# Designing a minibinder for a bacterial thioesterase domain

The target is a bacterial protein containing a thioesterase domain, and the sequence used here may be just one domain of it.

Target sequence: MPVHQTTIVPRFGELDPYNHVNHAAYIAYFEAARCVALDDIDMSLSDLSDRGLQIVVTKLEVKFREPATARDELVVETYVHEMKRVSSTWKQQILRKSDKQTLVEAELILGVCDSGGRPTRPPADLNETLSRLSTDDS

The design began as a 66-residue minibinder: SRYSFTPRIPLDRFDRKGLRFEFFRDGDRYTLEIYDADGNLVARMSGPFDDEEEARRYLFSFLDLF

The site centred on a target strand running from T58 to F64. Beside it lay a helix carrying H23, A24 and I27, and a loop carrying D16, Y18 and H20. The binder's fourth strand paired with the target strand through backbone hydrogen bonds, while its helix covered the target's helix and F64.

Every structure and outcome here was computed, so effects on binding are a model's plausible guesses rather than measurements. Each round changed the working design, the best one so far, and was compared with it.

## The paired strands and the helix beside them

Round 1 made the change R29→D in the binder's third strand, and it ranked better. The arginine had rested against target K63 and hydrogen-bonded to the backbone of F64. Aspartate gave up both for a salt bridge with K63. Replacing a like charge with an opposite one probably explained the gain, and D29 joined the working design.

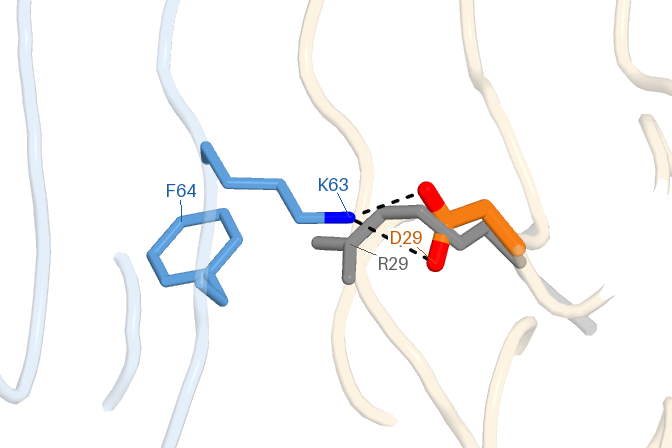
R29→D beside target K63 and F64, with the old side chain gray, the new one orange and target residues blue. Each close-up shows one of several predicted models, with close polar atoms joined by dashes; the text goes by what most predictions agree on, which may be fewer bonds.

Round 2 combined A43→F + F62→L, for a predicted loss. On the binder's fourth strand, F43 pressed against target L60, which alanine had only grazed. In the binder's helix, L62 kept target H23 and A24 but no longer reached I27 or F64. Binder L59 also left F64, and binder Y58 lost a hydrogen bond to target H20. Either change could have been responsible.

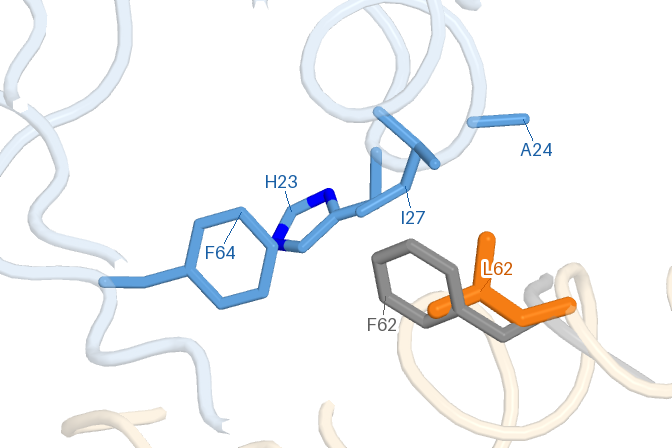
F62→L with target H23, A24, I27 and F64.

In round 3, S46→E + R57→V + F62→L ranked worse. Binder E46 kept the backbone bonds to target V62 and F64 and added a salt bridge with K63. In the helix, however, V57 lost the arginine's contact with target Y18, and L62 fell short of I27. The new charge pair was not enough to carry the combination.

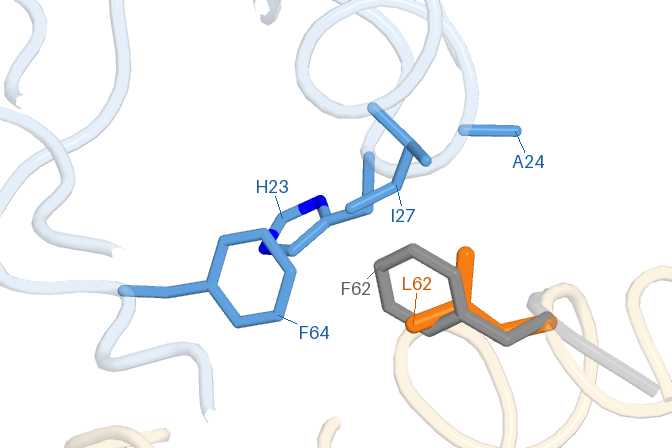
F62→L among target H23, A24, I27 and F64.

Round 4 tried L41→E + A43→W + M45→Y and ranked far worse. Binder L41 had lain against target K59, A43 near L60, and M45 against V62 and F64. The variant could not be placed reliably on the target, leaving no new contacts to read. Two bulky rings may have crowded the strand pairing, though that was only a guess.

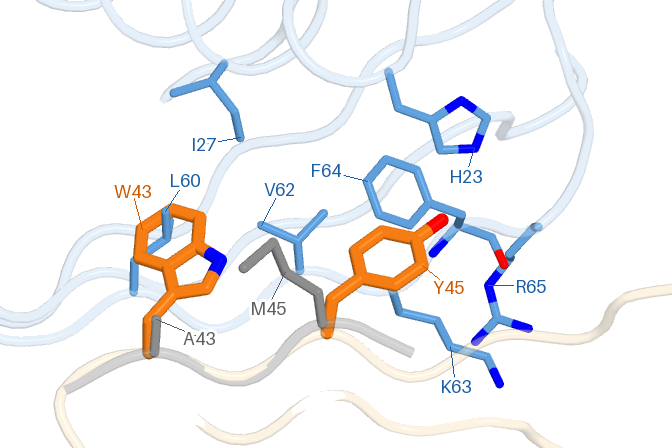
M45→Y and A43→W laid onto the earlier design's pose, near target H23, I27, L60, V62 and F64.

A single change in the binder's helix, L59→F, brought a predicted loss in round 5. Both side chains touched target F64, but with phenylalanine, binder R57 lost target Y18 and binder Y58 lost its bond to H20. The larger ring may have nudged the helix away from the target loop.

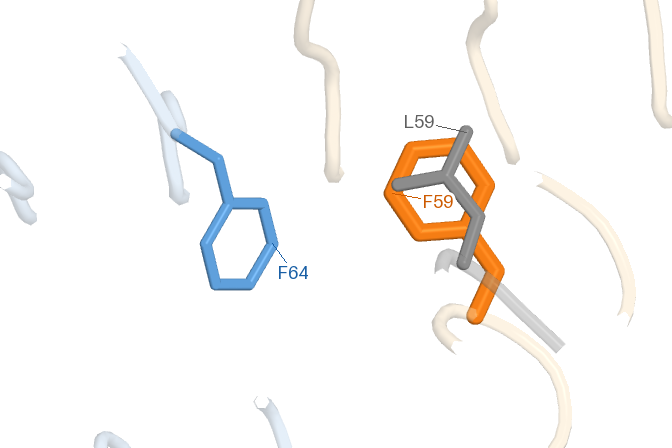
L59→F next to target F64.

Round 6, M45→A + S46→E + L65→M, ranked worse. Binder A45 only brushed target V62 and F64, E46 leaned on K63 without a salt bridge, and M65 kept the contact with I27. Binder F62 gained target V62 but lost H23, and the bond from binder Y58 to H20 disappeared.

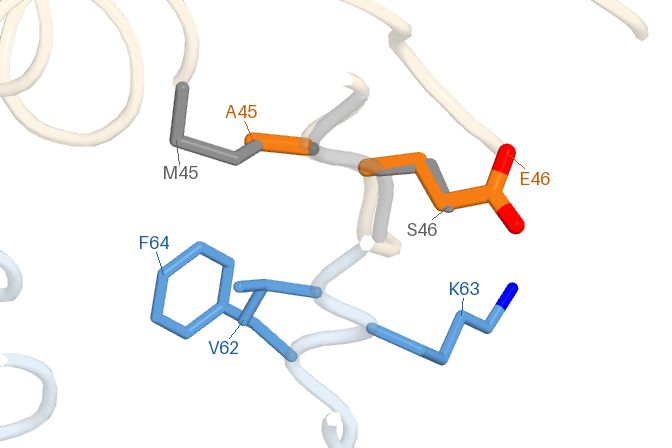
S46→E and M45→A opposite target V62, K63 and F64.

Round 7 took M45→A alone and ranked about the same, so methionine stayed. Alanine gave up nearly all the packing against target V62 and F64, while binder F62 picked up V62, perhaps compensating. This suggested that the previous loss involved the other changes or their combination.

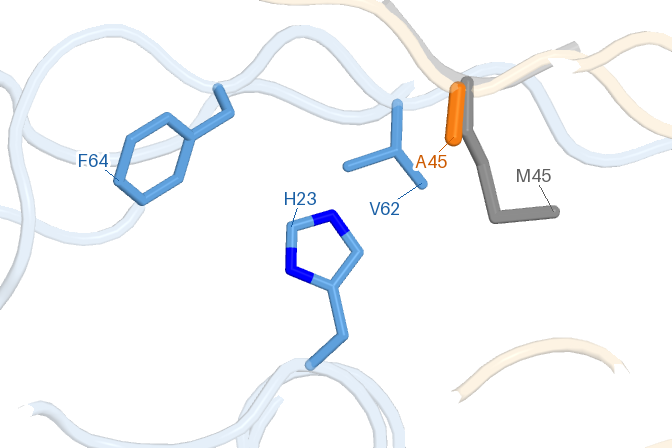
M45→A with target H23, V62 and F64.

## The rim and centre of the contact

D29→N + F49→E gave a predicted loss in round 8. Neutral N29 lost the salt bridge to target K63. In the binder loop after the fourth strand, F49 had skimmed target H23, whereas E49 found no lasting partner. The missing charge pair fitted round 1, although the loop change may also have mattered.

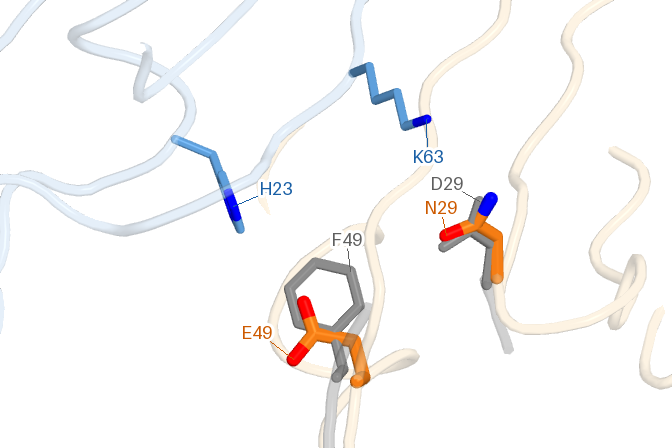
F49→E and D29→N with target H23 and K63.

Round 9 tested L65→F near the end of the binder's helix, with no clear predicted gain or loss. The ring touched target A24 where leucine had touched I27, apparently trading one hydrophobic contact for a comparable one. The working design kept leucine.

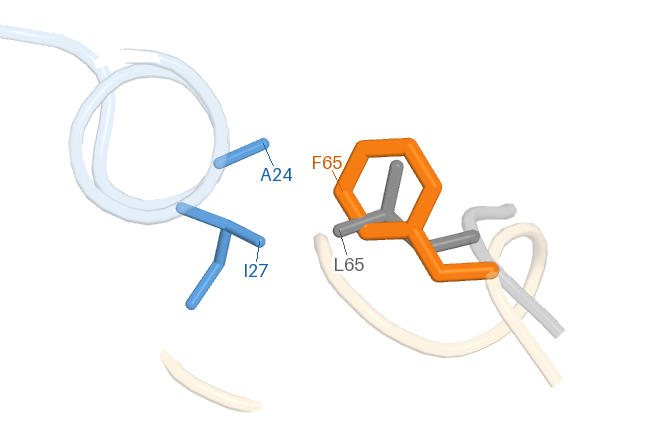
L65→F near target A24 and I27.

In round 10, M45→I + G47→F ranked worse. Binder I45 still met target V62 and F64, F47 settled against F64 where glycine had hardly reached, and binder P48 gained target R65. But binder L59 lost F64, and Y58 lost its bond to H20. The added ring may have competed with the binder's own helix for space.

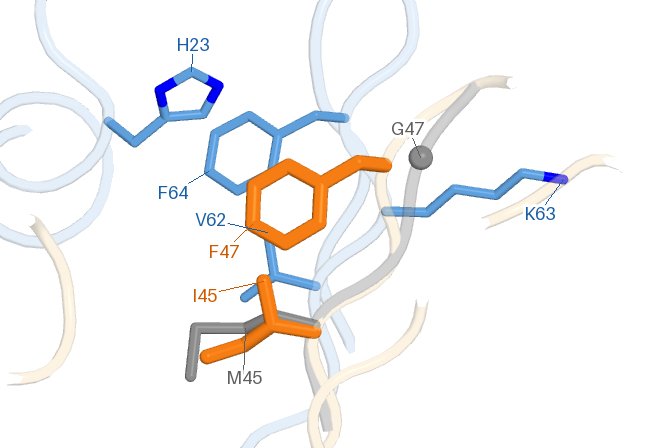
M45→I and G47→F facing target H23, V62, K63 and F64.

Round 11 trimmed the binder's fourth strand with V42→A + R44→A, and the predicted loss was large. The backbone bonds to target L60 and V62 survived, and binder A43 moved against L60. Position 44 no longer touched target E61, however, and binder Y58 again lost H20. Alanine favors strands less than valine does, so a less stable strand may have contributed.

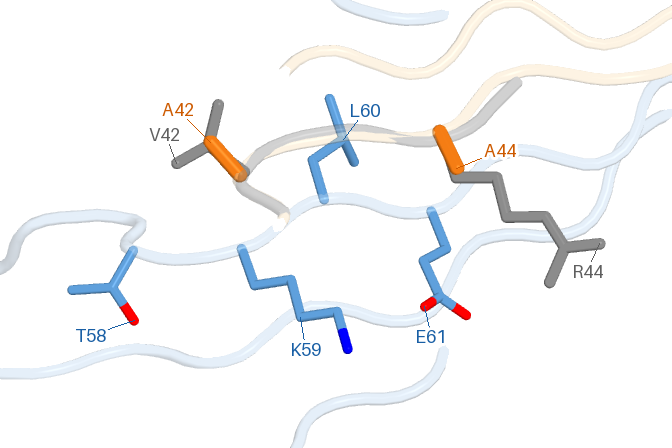
R44→A and V42→A along target T58, K59, L60 and E61.

Round 12 paired L19→K + F49→Y and ranked better. Binder Y49 hydrogen-bonded to target H23, something phenylalanine could not do without a hydroxyl. Binder M45 gained target L60, while L65 left I27. Position 19, on the binder's second strand, had no steady contact before or after. The new bond was the likelier explanation, but lysine could have helped indirectly, and both changes were carried forward.

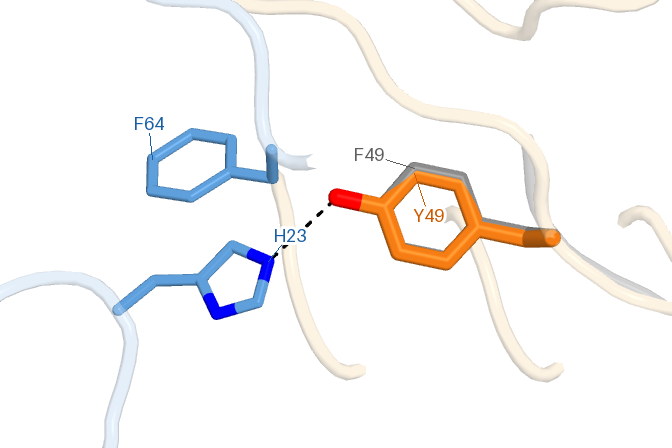
F49→Y beside target H23 and F64.

## Side chains along the strand edge

With R44→I + F62→N, round 13 ranked worse. Binder R44 formed a salt bridge with target E61 in the working design, and isoleucine kept only the packing and backbone bonds. Polar N62 touched just A24, giving up H23, I27 and F64. Binder M45 lost target L60, though P48 gained R65 and F66 gained L60. Both the lost charge and the thinner hydrophobic cover were plausible causes.

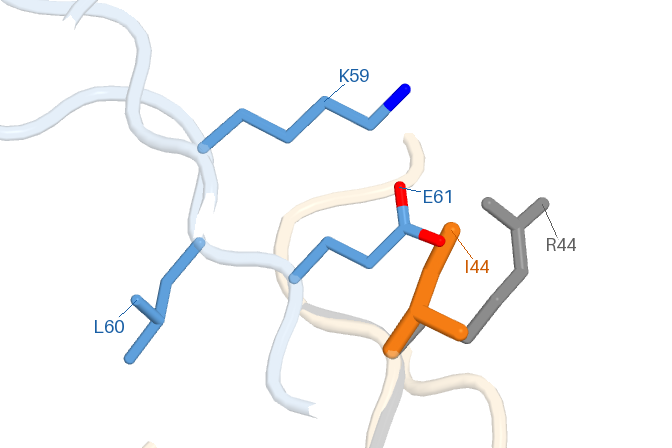
R44→I across from target K59, L60 and E61.

Round 14 isolated A43→L, a predicted loss. Leucine made firmer contact with target L60, but binder M45 lost L60 and V62, and binder Y58 lost its bond to H20. Extra bulk here seemed to displace neighbouring contacts, consistent with the results for phenylalanine and tryptophan.

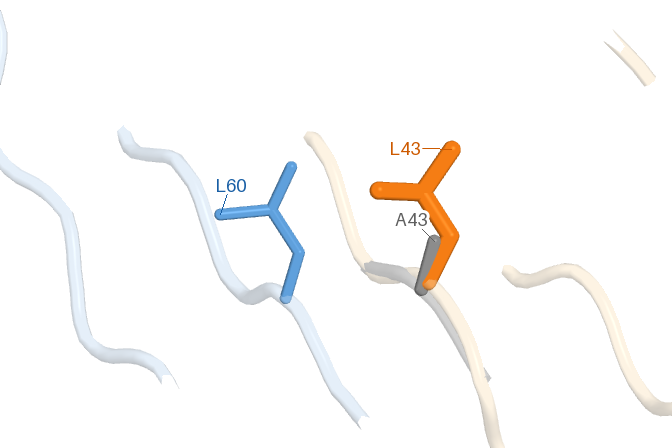
A43→L against target L60.

D29→Y ranked worse in round 15. The binder's tyrosine lay against target K63 but could not replace the salt bridge. Together with the arginine and asparagine results, this pointed to negative charge as the useful feature at position 29.

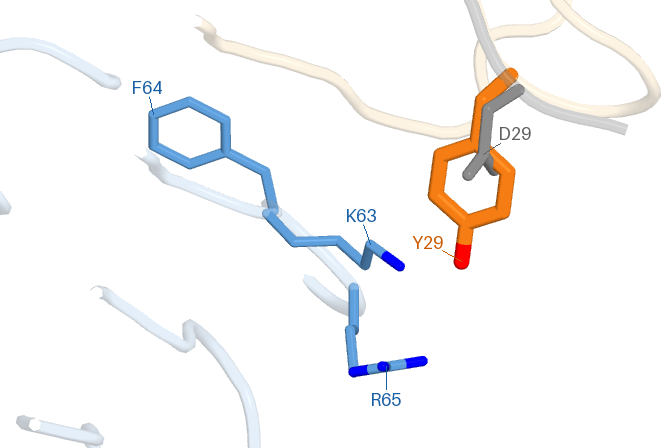
D29→Y near target K63, F64 and R65.

Round 16 brought L41→F + S46→N and a predicted loss. Binder position 41 switched from target K59 to E61, N46 added contact with K63 while keeping its backbone bonds, and binder A43 closed on L60. These contacts did not clearly explain the drop.

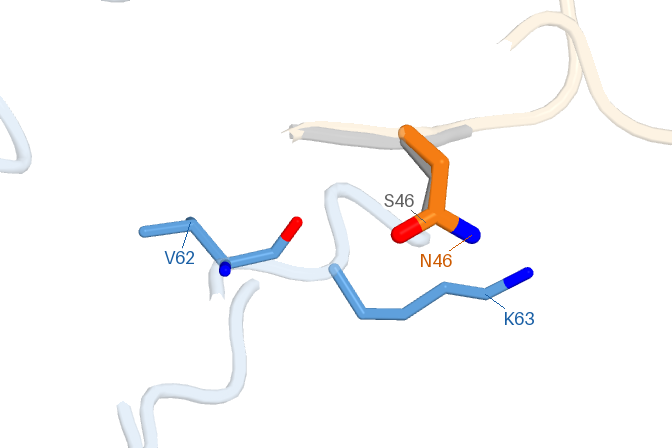
S46→N opposite target V62 and K63.

In round 17, R44→E + L59→F ranked far worse. Binder R44 had paired with target E61, and L59 had touched F64, but the variant had no dependable placement on the target. Glutamate facing E61 would be expected to repel it, and L59→F had already ranked worse alone, so both may have contributed.

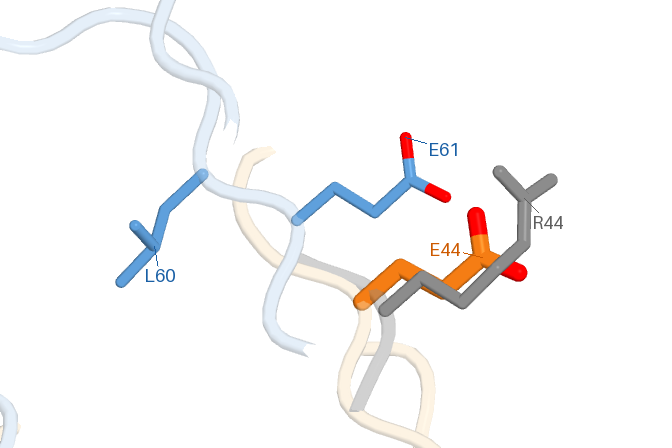
R44→E with target L60 and E61.

## The binder's helix and the target loop

Round 18 combined V42→I + Y58→K + F62→L for a large predicted gain, and all three entered the working design. Binder I42 kept the backbone bond to target L60. K58 retained the hydrogen bond to H20 and the contact with H23, but lost tyrosine's bond to D16. L62 held H23, A24 and F64 and released I27, which binder L65 took up in place of A24. Binder Y49 now also rested against H23.

Lysine may have suited the neighbourhood of acidic D16, though no salt bridge appeared, and isoleucine may have supported the strand. No change could be credited alone. F62→L had also been in two lower-ranked combinations, so its value may have depended on its neighbours.

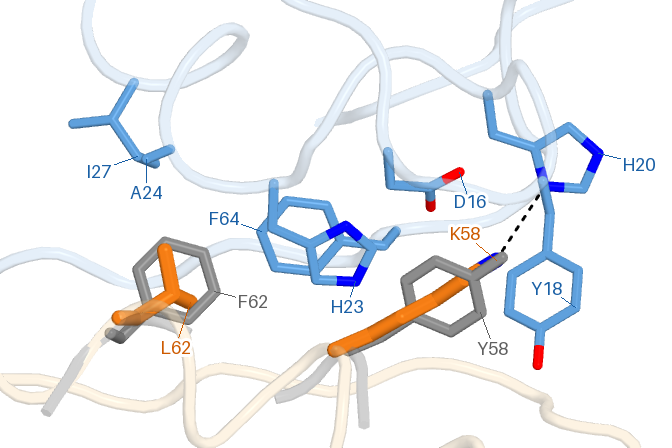
F62→L and Y58→K with target D16, Y18, H20, H23, A24, I27 and F64.

Round 19 tried L59→M, which left the ranking essentially unchanged. The binder's methionine only grazed target H23 and F64. Meanwhile, binder K58 formed a salt bridge with D16, and both K58 and binder E54 touched Y18. These additions may have offset the looser contact with F64, and leucine stayed.

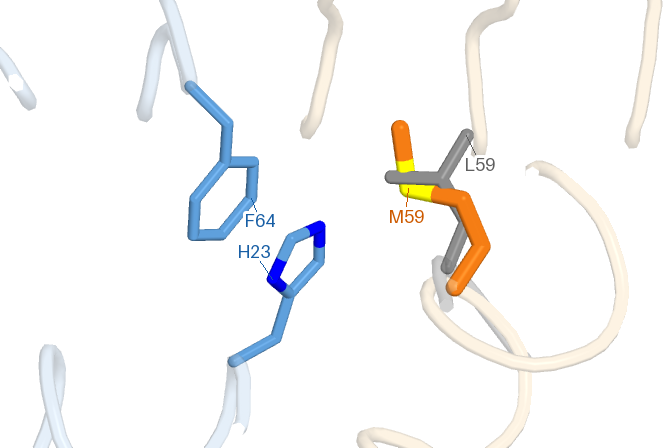
L59→M near target H23 and F64.

## What this target wants from a binder

The best design overall came from round 18 and carried L19→K + R29→D + V42→I + F49→Y + Y58→K + F62→L. It ranked far better than the start, with a confidently predicted interface.

Final sequence: SRYSFTPRIPLDRFDRKGKRFEFFRDGDDYTLEIYDADGNLIARMSGPYDDEEEARRKLFSLLDLF

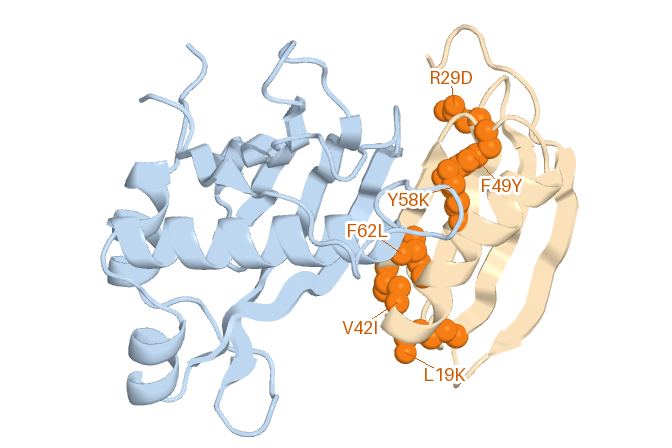
The final complex, with the target pale blue, the binder pale orange and side chains that differ from the start as orange spheres.

The predictions favored a binder strand whose positions 42, 44 and 46 bond to the backbone of target L60, V62 and F64, with valine or isoleucine at 42. They also favored complementary charges along that strand edge: aspartate at binder 29 for target K63, the best isolated evidence, and arginine at 44 for E61, which was only replaced in combinations.

Beside the strand, the preferred design covered target F64, H23, A24 and I27 with leucines at binder 59, 62 and 65, although methionine at 59 and phenylalanine at 65 were tolerated. Binder M45 met target L60, V62 and F64, but alanine had done about as well earlier. Hydrogen bonds ran from tyrosine at binder 49 to target H23 and from lysine at 58 to H20, and every variant that lost the H20 bond ranked worse.

The predictions argued against extra bulk at binder 43, phenylalanine at 59, and removing the negative charge at 29. With less certainty, they also disfavored a ring at 47, a polar residue at 62, replacing serine at 46, and shortening or reversing the charge of R44. Larger side chains often won a local contact while the design as a whole ranked worse.